Substitutions in a nanobody against a Bacillota tyrosine phosphatase domain protein

The surface covered by the nanobody joined a stretch of strand and loop near the target's N-terminus to one face of a helix near its C-terminus. The target was a tyrosine-specific protein phosphatase domain-containing protein from Bacillota. All structures and binding effects described here came from computation, not measurement.

Target sequence: MFEPQWVIPGVLARSARPGRALGPYAEAPREEVDSWLAVLKEMGIRSIICLLDDKHLCLYKDLPEGLVEYYRACGFNAAHIMVRDPVLGGVVTDEALQKVWMAYQEMPKPVLIHCSAGRDRTGKAIDYILKMMERKQQKQ

Starting nanobody: QLQLVESGGGLVQAGGSMRLSCAASGSSTSYVNGWHRQAPGKQRELVAAIFLDITYLDDSVKGRFTISRDNTKNTVYLQMNSLKVEDTAVYYCARRSITHGGKEYWGQGTQVTVSS

Predicted structure:
């Protein structure tokens, strides 16, 4: 499980979902989300890409507007690009990765990306972003 | 398998300059490159990083240090100017692979000592 941390300092970060330390499917109270968002504000994060599926989003019952809308209410730019948990048979599709790349390009930096543990889905999204950044640089 | 070798450390007077090099051998994969330092009794801290044309410098070294790379030599440089006694530390280069999960590779460290 990943605590909030830089991939590219000041530009791109990764994390587990807020409250993940309580357990993979543990409900997360609003206080856990607020503590996590405070860390992101200290890091200067401007934007959040959430890769959670509905099963994990249901774990935020204290947030009536839902997790992603709560990010926006707290002053973050937010995008939700749902990717089913690979443990449950989900596959990170090329379409999902393309959506992540498009969102990343449009959003104010720094951008933080998270799934549940911040490892599998987030790792693939980060790898794709870094590859696409490299390809864009080579075309210049 | 990637191996990282730091060089260029040593003793320097305050106000002086020094350049550290981090040469990589092995298969070439795109990496996020960084320099870290660990002063006596302190935790290791990120000093500088580079990915493509994007650079990062810690606030404590902005205006004094520059990070750059030479892709033809597979080498990353840390140019350190206007050195201060508080810059005394072991400097480590690190690289993070852009593959899924990203493996981190660390050099052995090179001592930089700044005398007053």
């Amino acid at each position: 499980m990943f605590e909030p941390q830089w991939v590219i300092p000041g530009v791109l970060a990764r994390s587990a979902r807020p409250g993940r330390a309580l357990g993979p499917y543990a409900e997360a109270p609003r206080e856990e989300v607020d503590s996590w968002l405070a860390v992101l504000k200290e890091m200067g994060i401007r934007s959040i890409i959430c890769l959670l599926d509905d099963k994990h989003l249901c774990l935020y019952k204290d947030l009536p507007e839902g997790l992603v809308e709560y990010y926006r209410a707290c002053g973050f730019n937010a995008a939700h690009i749902m990717v089913r948990d690979p443990v449950l048979g989900g596959v990170v599709t090329d379409e999902a990765l393309q959506k992540v790349w498009m969102a990343y390009q449009e959003m104010p930096k720094p951008v933080l990306i998270h799934c549940s543990a911040g490892r599998d889905r987030t790792g693939k999204a980060i790898d794709y972003i870094l590859k696409m950044m490299e390809r864009k640089q080579q075309k210049q | 398998q990637l191996q990282l070798v730091e060089s260029g450390g040593g003793l320097v007077q305050a106000g002086g300059s020094m350049r550290l090099s981090c040469a990589a051998s092995g298969s070439s994969t795109s990496y996020v490159n960084g320099w870290h330092r660990q002063a006596p009794g302190k935790q290791r801290e990120l000093v500088a990083a580079i990915f493509l044309d994007i650079t990062y410098l810690d606030d404590s070294v902005k205006g004094r240090f520059t990070i750059s790379r030479d892709n033809t030599k597979n080498t990353v440089y840390l140019q350190m100017n206007s050195l201060k006694v508080e810059d005394t530390a072991v400097y480590y280069c690190a690289r993070r692979s852009i593959t899924h999960g990203g493996k981190e590779y660390w050099g052995q460290g090179t001592q930089v000592t700044v005398s007053s």

Residues were numbered sequentially along each chain, not by an antibody convention. Each round modified the best design so far, termed the reference.

The first round made His100→Lys in the binder's CDR3, where histidine lay against target Gly123 and formed a backbone hydrogen bond with target Asp127. The substitution left the nanobody a weaker predicted binder, and it was discarded. The variant could not be placed reliably on the target. A flexible lysine may have fitted less well than the compact ring, despite the nearby negative charge.

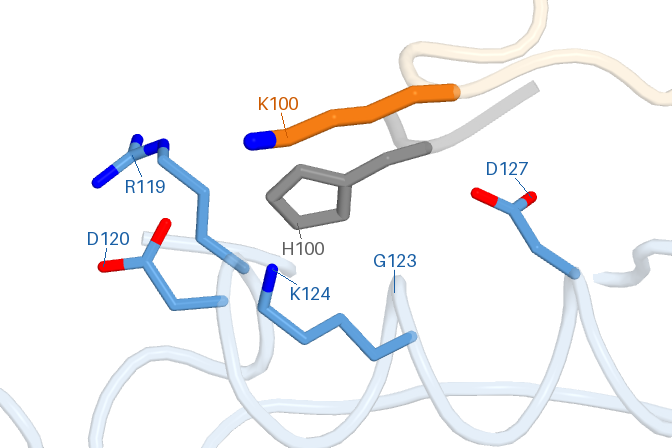
His100→Lys beside target Gly123, Lys124 and Asp127, with the old side chain gray, the new one orange and target residues blue. These views use one predicted model apiece and draw its polar contacts as dashes; the text goes by what most predictions agree on, which may be fewer bonds.

The second round combined Phe51→Tyr, Ile98→Ala and Glu104→Ile. Phe51 in CDR2 rested on target Ile8, Leu130 and Met133; in CDR3, Ile98 met target Leu130, while Glu104 had no persistent contact. The resulting nanobody was predicted to bind more tightly and became the reference. Tyr51 kept the same hydrophobic partners, Ala98 only grazed target Asp127 and Leu130, and Ile104 remained unengaged. These contacts did not explain the gain, and no single substitution could be credited.

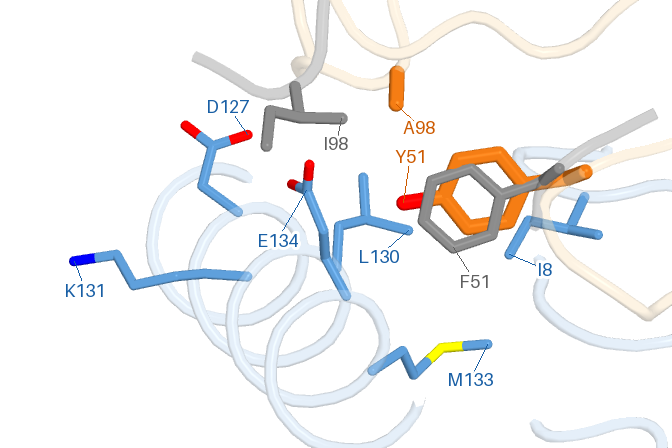
Phe51→Tyr and Ile98→Ala with target Ile8, Asp127, Leu130 and Met133.

The third round introduced Leu52→His, Ile54→Asn and Ala98→Ile. In CDR2, Leu52 lay along target Met133, Glu134 and Gln137, and Ile54 brushed target Ile8, Val11 and Met133; Ala98 lightly touched the helix. Predicted binding after these changes was greatly reduced, so the reference stood. No dependable binding geometry emerged. More polar side chains near target Met133 may have weakened hydrophobic packing, although the individual effects could not be separated.

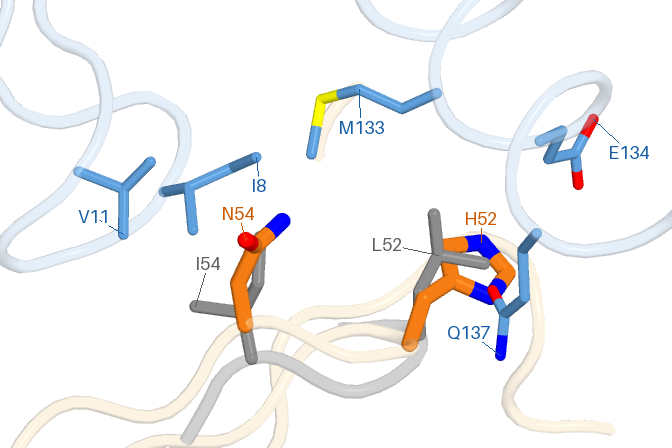
Ile54→Asn and Leu52→His with target Ile8, Val11, Met133, Glu134 and Gln137.

The fourth round tested Asp53→Ile at a CDR2 position in marginal contact with target Gln137. Once isoleucine was in place, the nanobody was expected to bind more loosely, and aspartate was retained. Ile53 likewise only skimmed Gln137, so it may have exposed hydrophobic surface without gaining any packing.

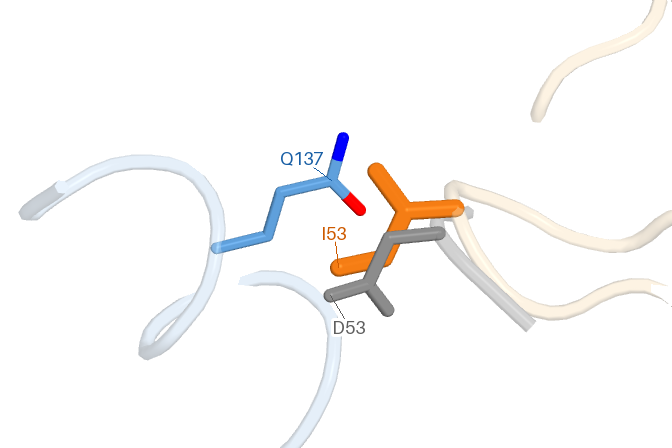
Asp53→Ile beside target Gln137.

The fifth round made Arg96→Ile in CDR3. The arginine lay against target Val7 and hydrogen-bonded to its backbone. What the substitution did was sharply reduce predicted binding, and it was rejected. The model yielded no trustworthy complex. Isoleucine's side chain lacks both arginine's reach and its hydrogen-bond donors, so an attachment to the target strand was probably lost.

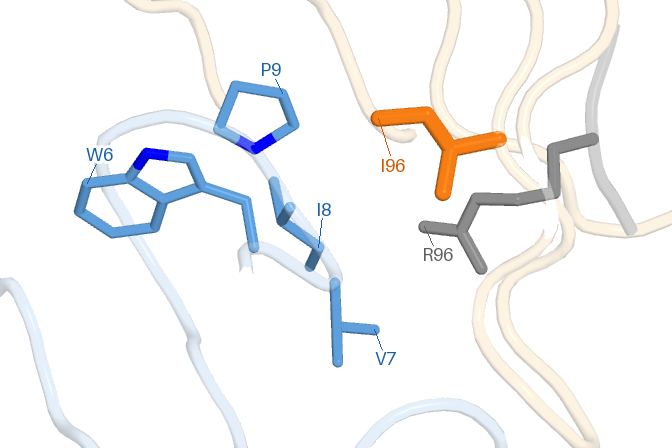
Arg96→Ile with target Trp6, Val7, Ile8 and Pro9.

The sixth round combined Tyr56→Leu, Arg96→Ile and Ala98→Phe. Tyr56 in CDR2 rested on target Pro9, Arg96 held target Val7, and Ala98 grazed target Asp127 and Leu130. The set left the nanobody a much weaker predicted binder and was dropped. Its position on the target was uncertain. Because Arg96→Ile had been damaging alone, it could have accounted for the loss, leaving the other effects unknown.

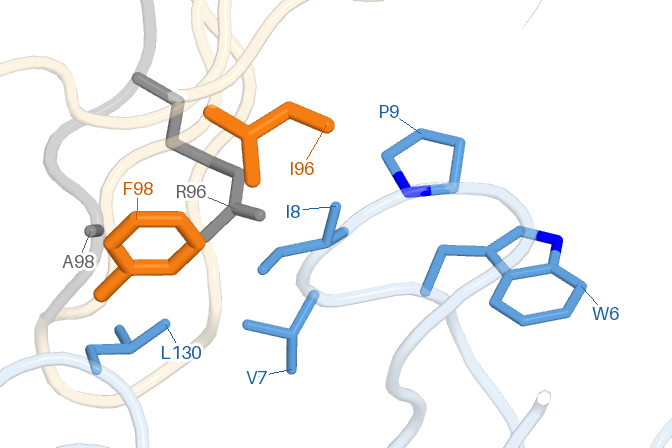
Ala98→Phe and Arg96→Ile with target Val7, Pro9 and Leu130.

The seventh round evaluated Ala98→Trp, placing a large ring where alanine scarcely reached target Asp127 and Leu130. The resulting nanobody was predicted to bind about as tightly as the reference, which kept alanine. Trp98 contacted target Val7, Arg14 and Leu130 and hydrogen-bonded to the Val7 backbone, while binder Tyr51 gained a hydrogen bond to the backbone of target Leu130. There was apparently room for bulk, but the cost of ordering the ring or burying polar groups may have offset the added contacts.

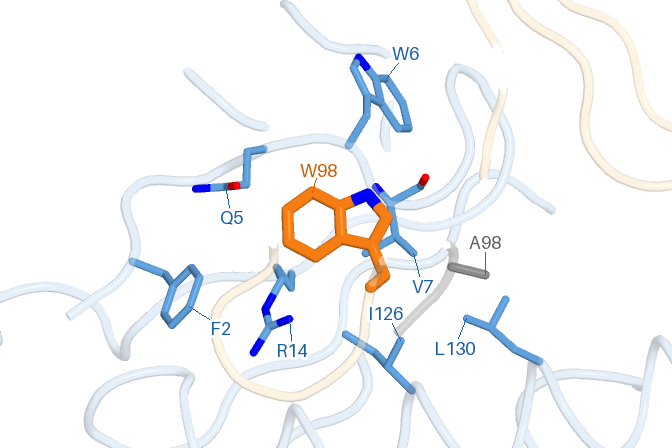
Ala98→Trp with target Val7, Arg14, Ile126 and Leu130.

The eighth round made Val32→Tyr, Leu52→Gly and Tyr56→Arg. Val32 in CDR1 brushed target Val7 and Pro9, Leu52 lay on the helix, and Tyr56 met target Pro9. Computed binding after these substitutions fell steeply, and none was kept. New contacts could not be assigned with confidence. Removing the leucine side chain and altering the surroundings of target Pro9 were both plausible causes.

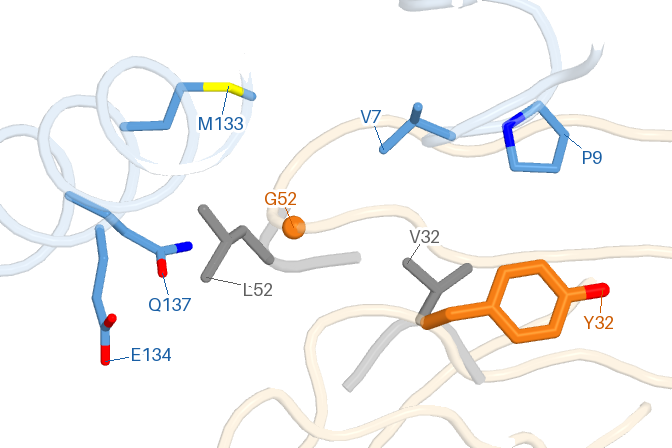
Leu52→Gly and Val32→Tyr, laid onto the earlier design's pose, with target Val7, Pro9, Met133, Glu134 and Gln137.

The ninth round tested Leu52→Val alone, shortening the side chain that met target Met133, Glu134 and Gln137. With valine installed, the nanobody was predicted to bind far more loosely, so leucine stayed. No reliable placement was found. Since valine is also hydrophobic, leucine's length and shape probably mattered, consistent with the losses in the combinations containing histidine or glycine here.

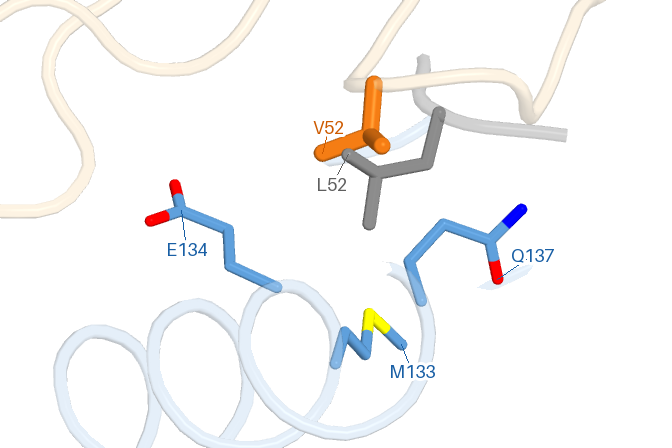
Leu52→Val with target Met133, Glu134 and Gln137.

The tenth round combined Val32→Trp, Ala49→Leu and His100→Tyr. Val32 grazed target Val7 and Pro9, and Ala49 in CDR2 sat against that proline. His100 touched target Gly123, made backbone hydrogen bonds with target Arg14 and Asp127, and also bonded to Asp127 through its side chain. The effect was to reduce modelled binding severely, and the reference was unchanged. The complex was too uncertain to interpret. Crowding around target Pro9 or loss of histidine's polar interactions could have been responsible.

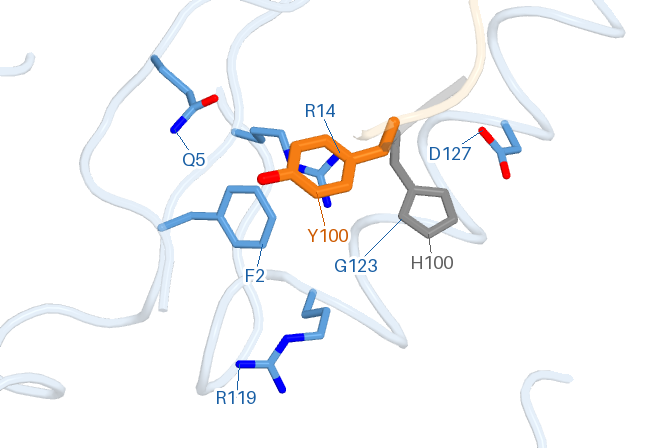
His100→Tyr with target Arg14, Gly123 and Asp127.

The eleventh round made Thr99→Met in CDR3, where threonine only just reached target Asp127 and Leu130. This left the nanobody a stronger predicted binder, and the variant became the reference. Met99 packed against both residues, suggesting that its longer, flexible, nonpolar side chain closed a gap to the helix.

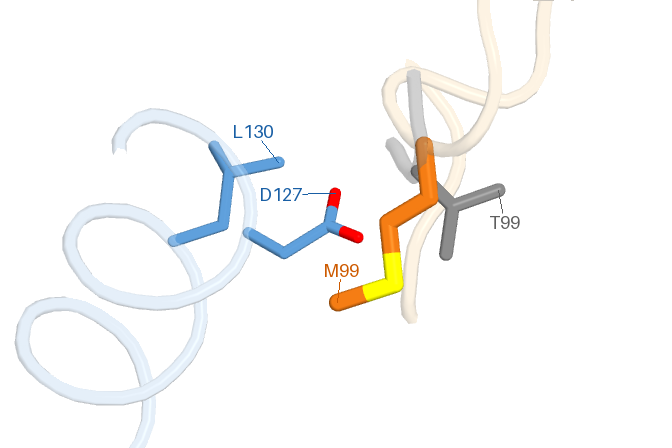
Thr99→Met with target Asp127 and Leu130.

The twelfth round evaluated Leu57→Tyr at a CDR2 position without sustained target contact. The resulting nanobody was expected to bind about as tightly as the reference, and leucine was kept. Tyr57 found no steady partner either, which probably explained the neutral result.

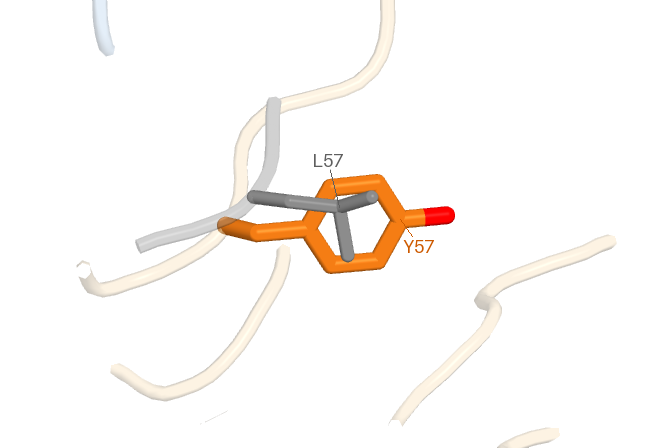
Leu57→Tyr, with no target residue close enough to be drawn.

The thirteenth round introduced Ser97→Lys in CDR3, where serine made no lasting contact with the target. Predicted binding after the substitution improved, and it was carried forward. Lys97 had no steady contact itself, but binder Met99 gained packing against target Lys131 and binder His100 gained a hydrogen bond to target Asp127, while binder Ala98 lost its packing against target Leu130. The benefit may therefore have been indirect, arising from a shift in the loop.

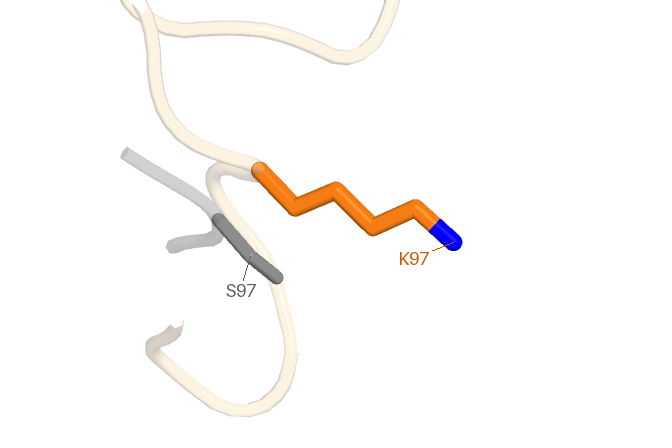
Ser97→Lys, with no target residue near enough to appear.

The fourteenth round tested Tyr51→Val. The tyrosine covered target Ile8, Leu130 and Met133 and by now also hydrogen-bonded to target Glu134. Once valine replaced it, the nanobody was predicted to bind much more loosely, and the change was rejected. No credible bound arrangement was obtained. Valine was probably too small to bridge strand and helix as both phenylalanine and tyrosine had done.

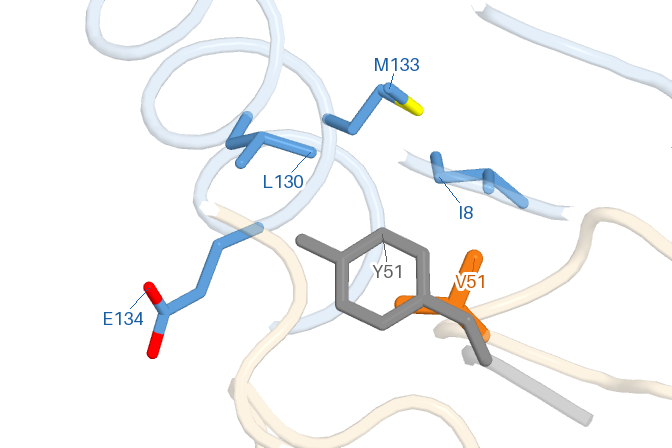
Tyr51→Val with target Ile8, Leu130, Met133 and Glu134.

The fifteenth round made Ser28→Thr, Thr29→Ser and Ser30→Gly in CDR1. Ser28 had no stable contact, while Thr29 and Ser30 brushed target Glu134. What these substitutions did was leave predicted binding essentially as it was, and they were not retained. None of the new residues engaged the target steadily, suggesting that the earlier light contacts contributed little.

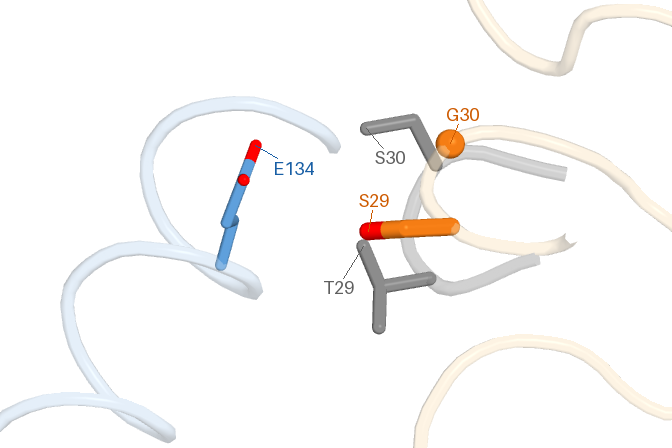
Ser30→Gly and Thr29→Ser beside target Glu134.

The best design overall carried Phe51→Tyr, Ser97→Lys, Ile98→Ala, Thr99→Met and Glu104→Ile. It was predicted to bind far better than the starting nanobody, with a confidently modelled interface.

Final sequence: QLQLVESGGGLVQAGGSMRLSCAASGSSTSYVNGWHRQAPGKQRELVAAIYLDITYLDDSVKGRFTISRDNTKNTVYLQMNSLKVEDTAVYYCARRKAMHGGKIYWGQGTQVTVSS

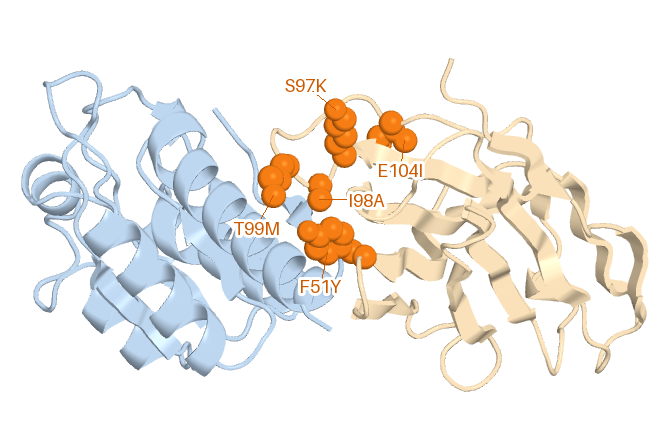
The final complex, with the target pale blue, the binder pale orange and side chains that differ from the start as orange spheres.

Taken together, the predictions favored a binder that held both strand and helix. Binder position 51 called for an aromatic ring across target Ile8, Leu130 and Met133, and position 52 for leucine's reach along the helix. In CDR3, the preferred residues were arginine at 96 for the target Val7 backbone, methionine at 99 against target Asp127, Leu130 and Lys131, and histidine at 100 for hydrogen bonding to Asp127, with lysine at 97 apparently helping indirectly. Binder Val32, Leu46, Ala49 and Tyr56 surrounded target Pro9, although none was tested alone. The predictions argued against shortening binder residues 51, 52 or 96, and against isoleucine at 53 or lysine at 100. They offered no reward for tryptophan at 98 or for the peripheral changes at 28 to 30 and 57.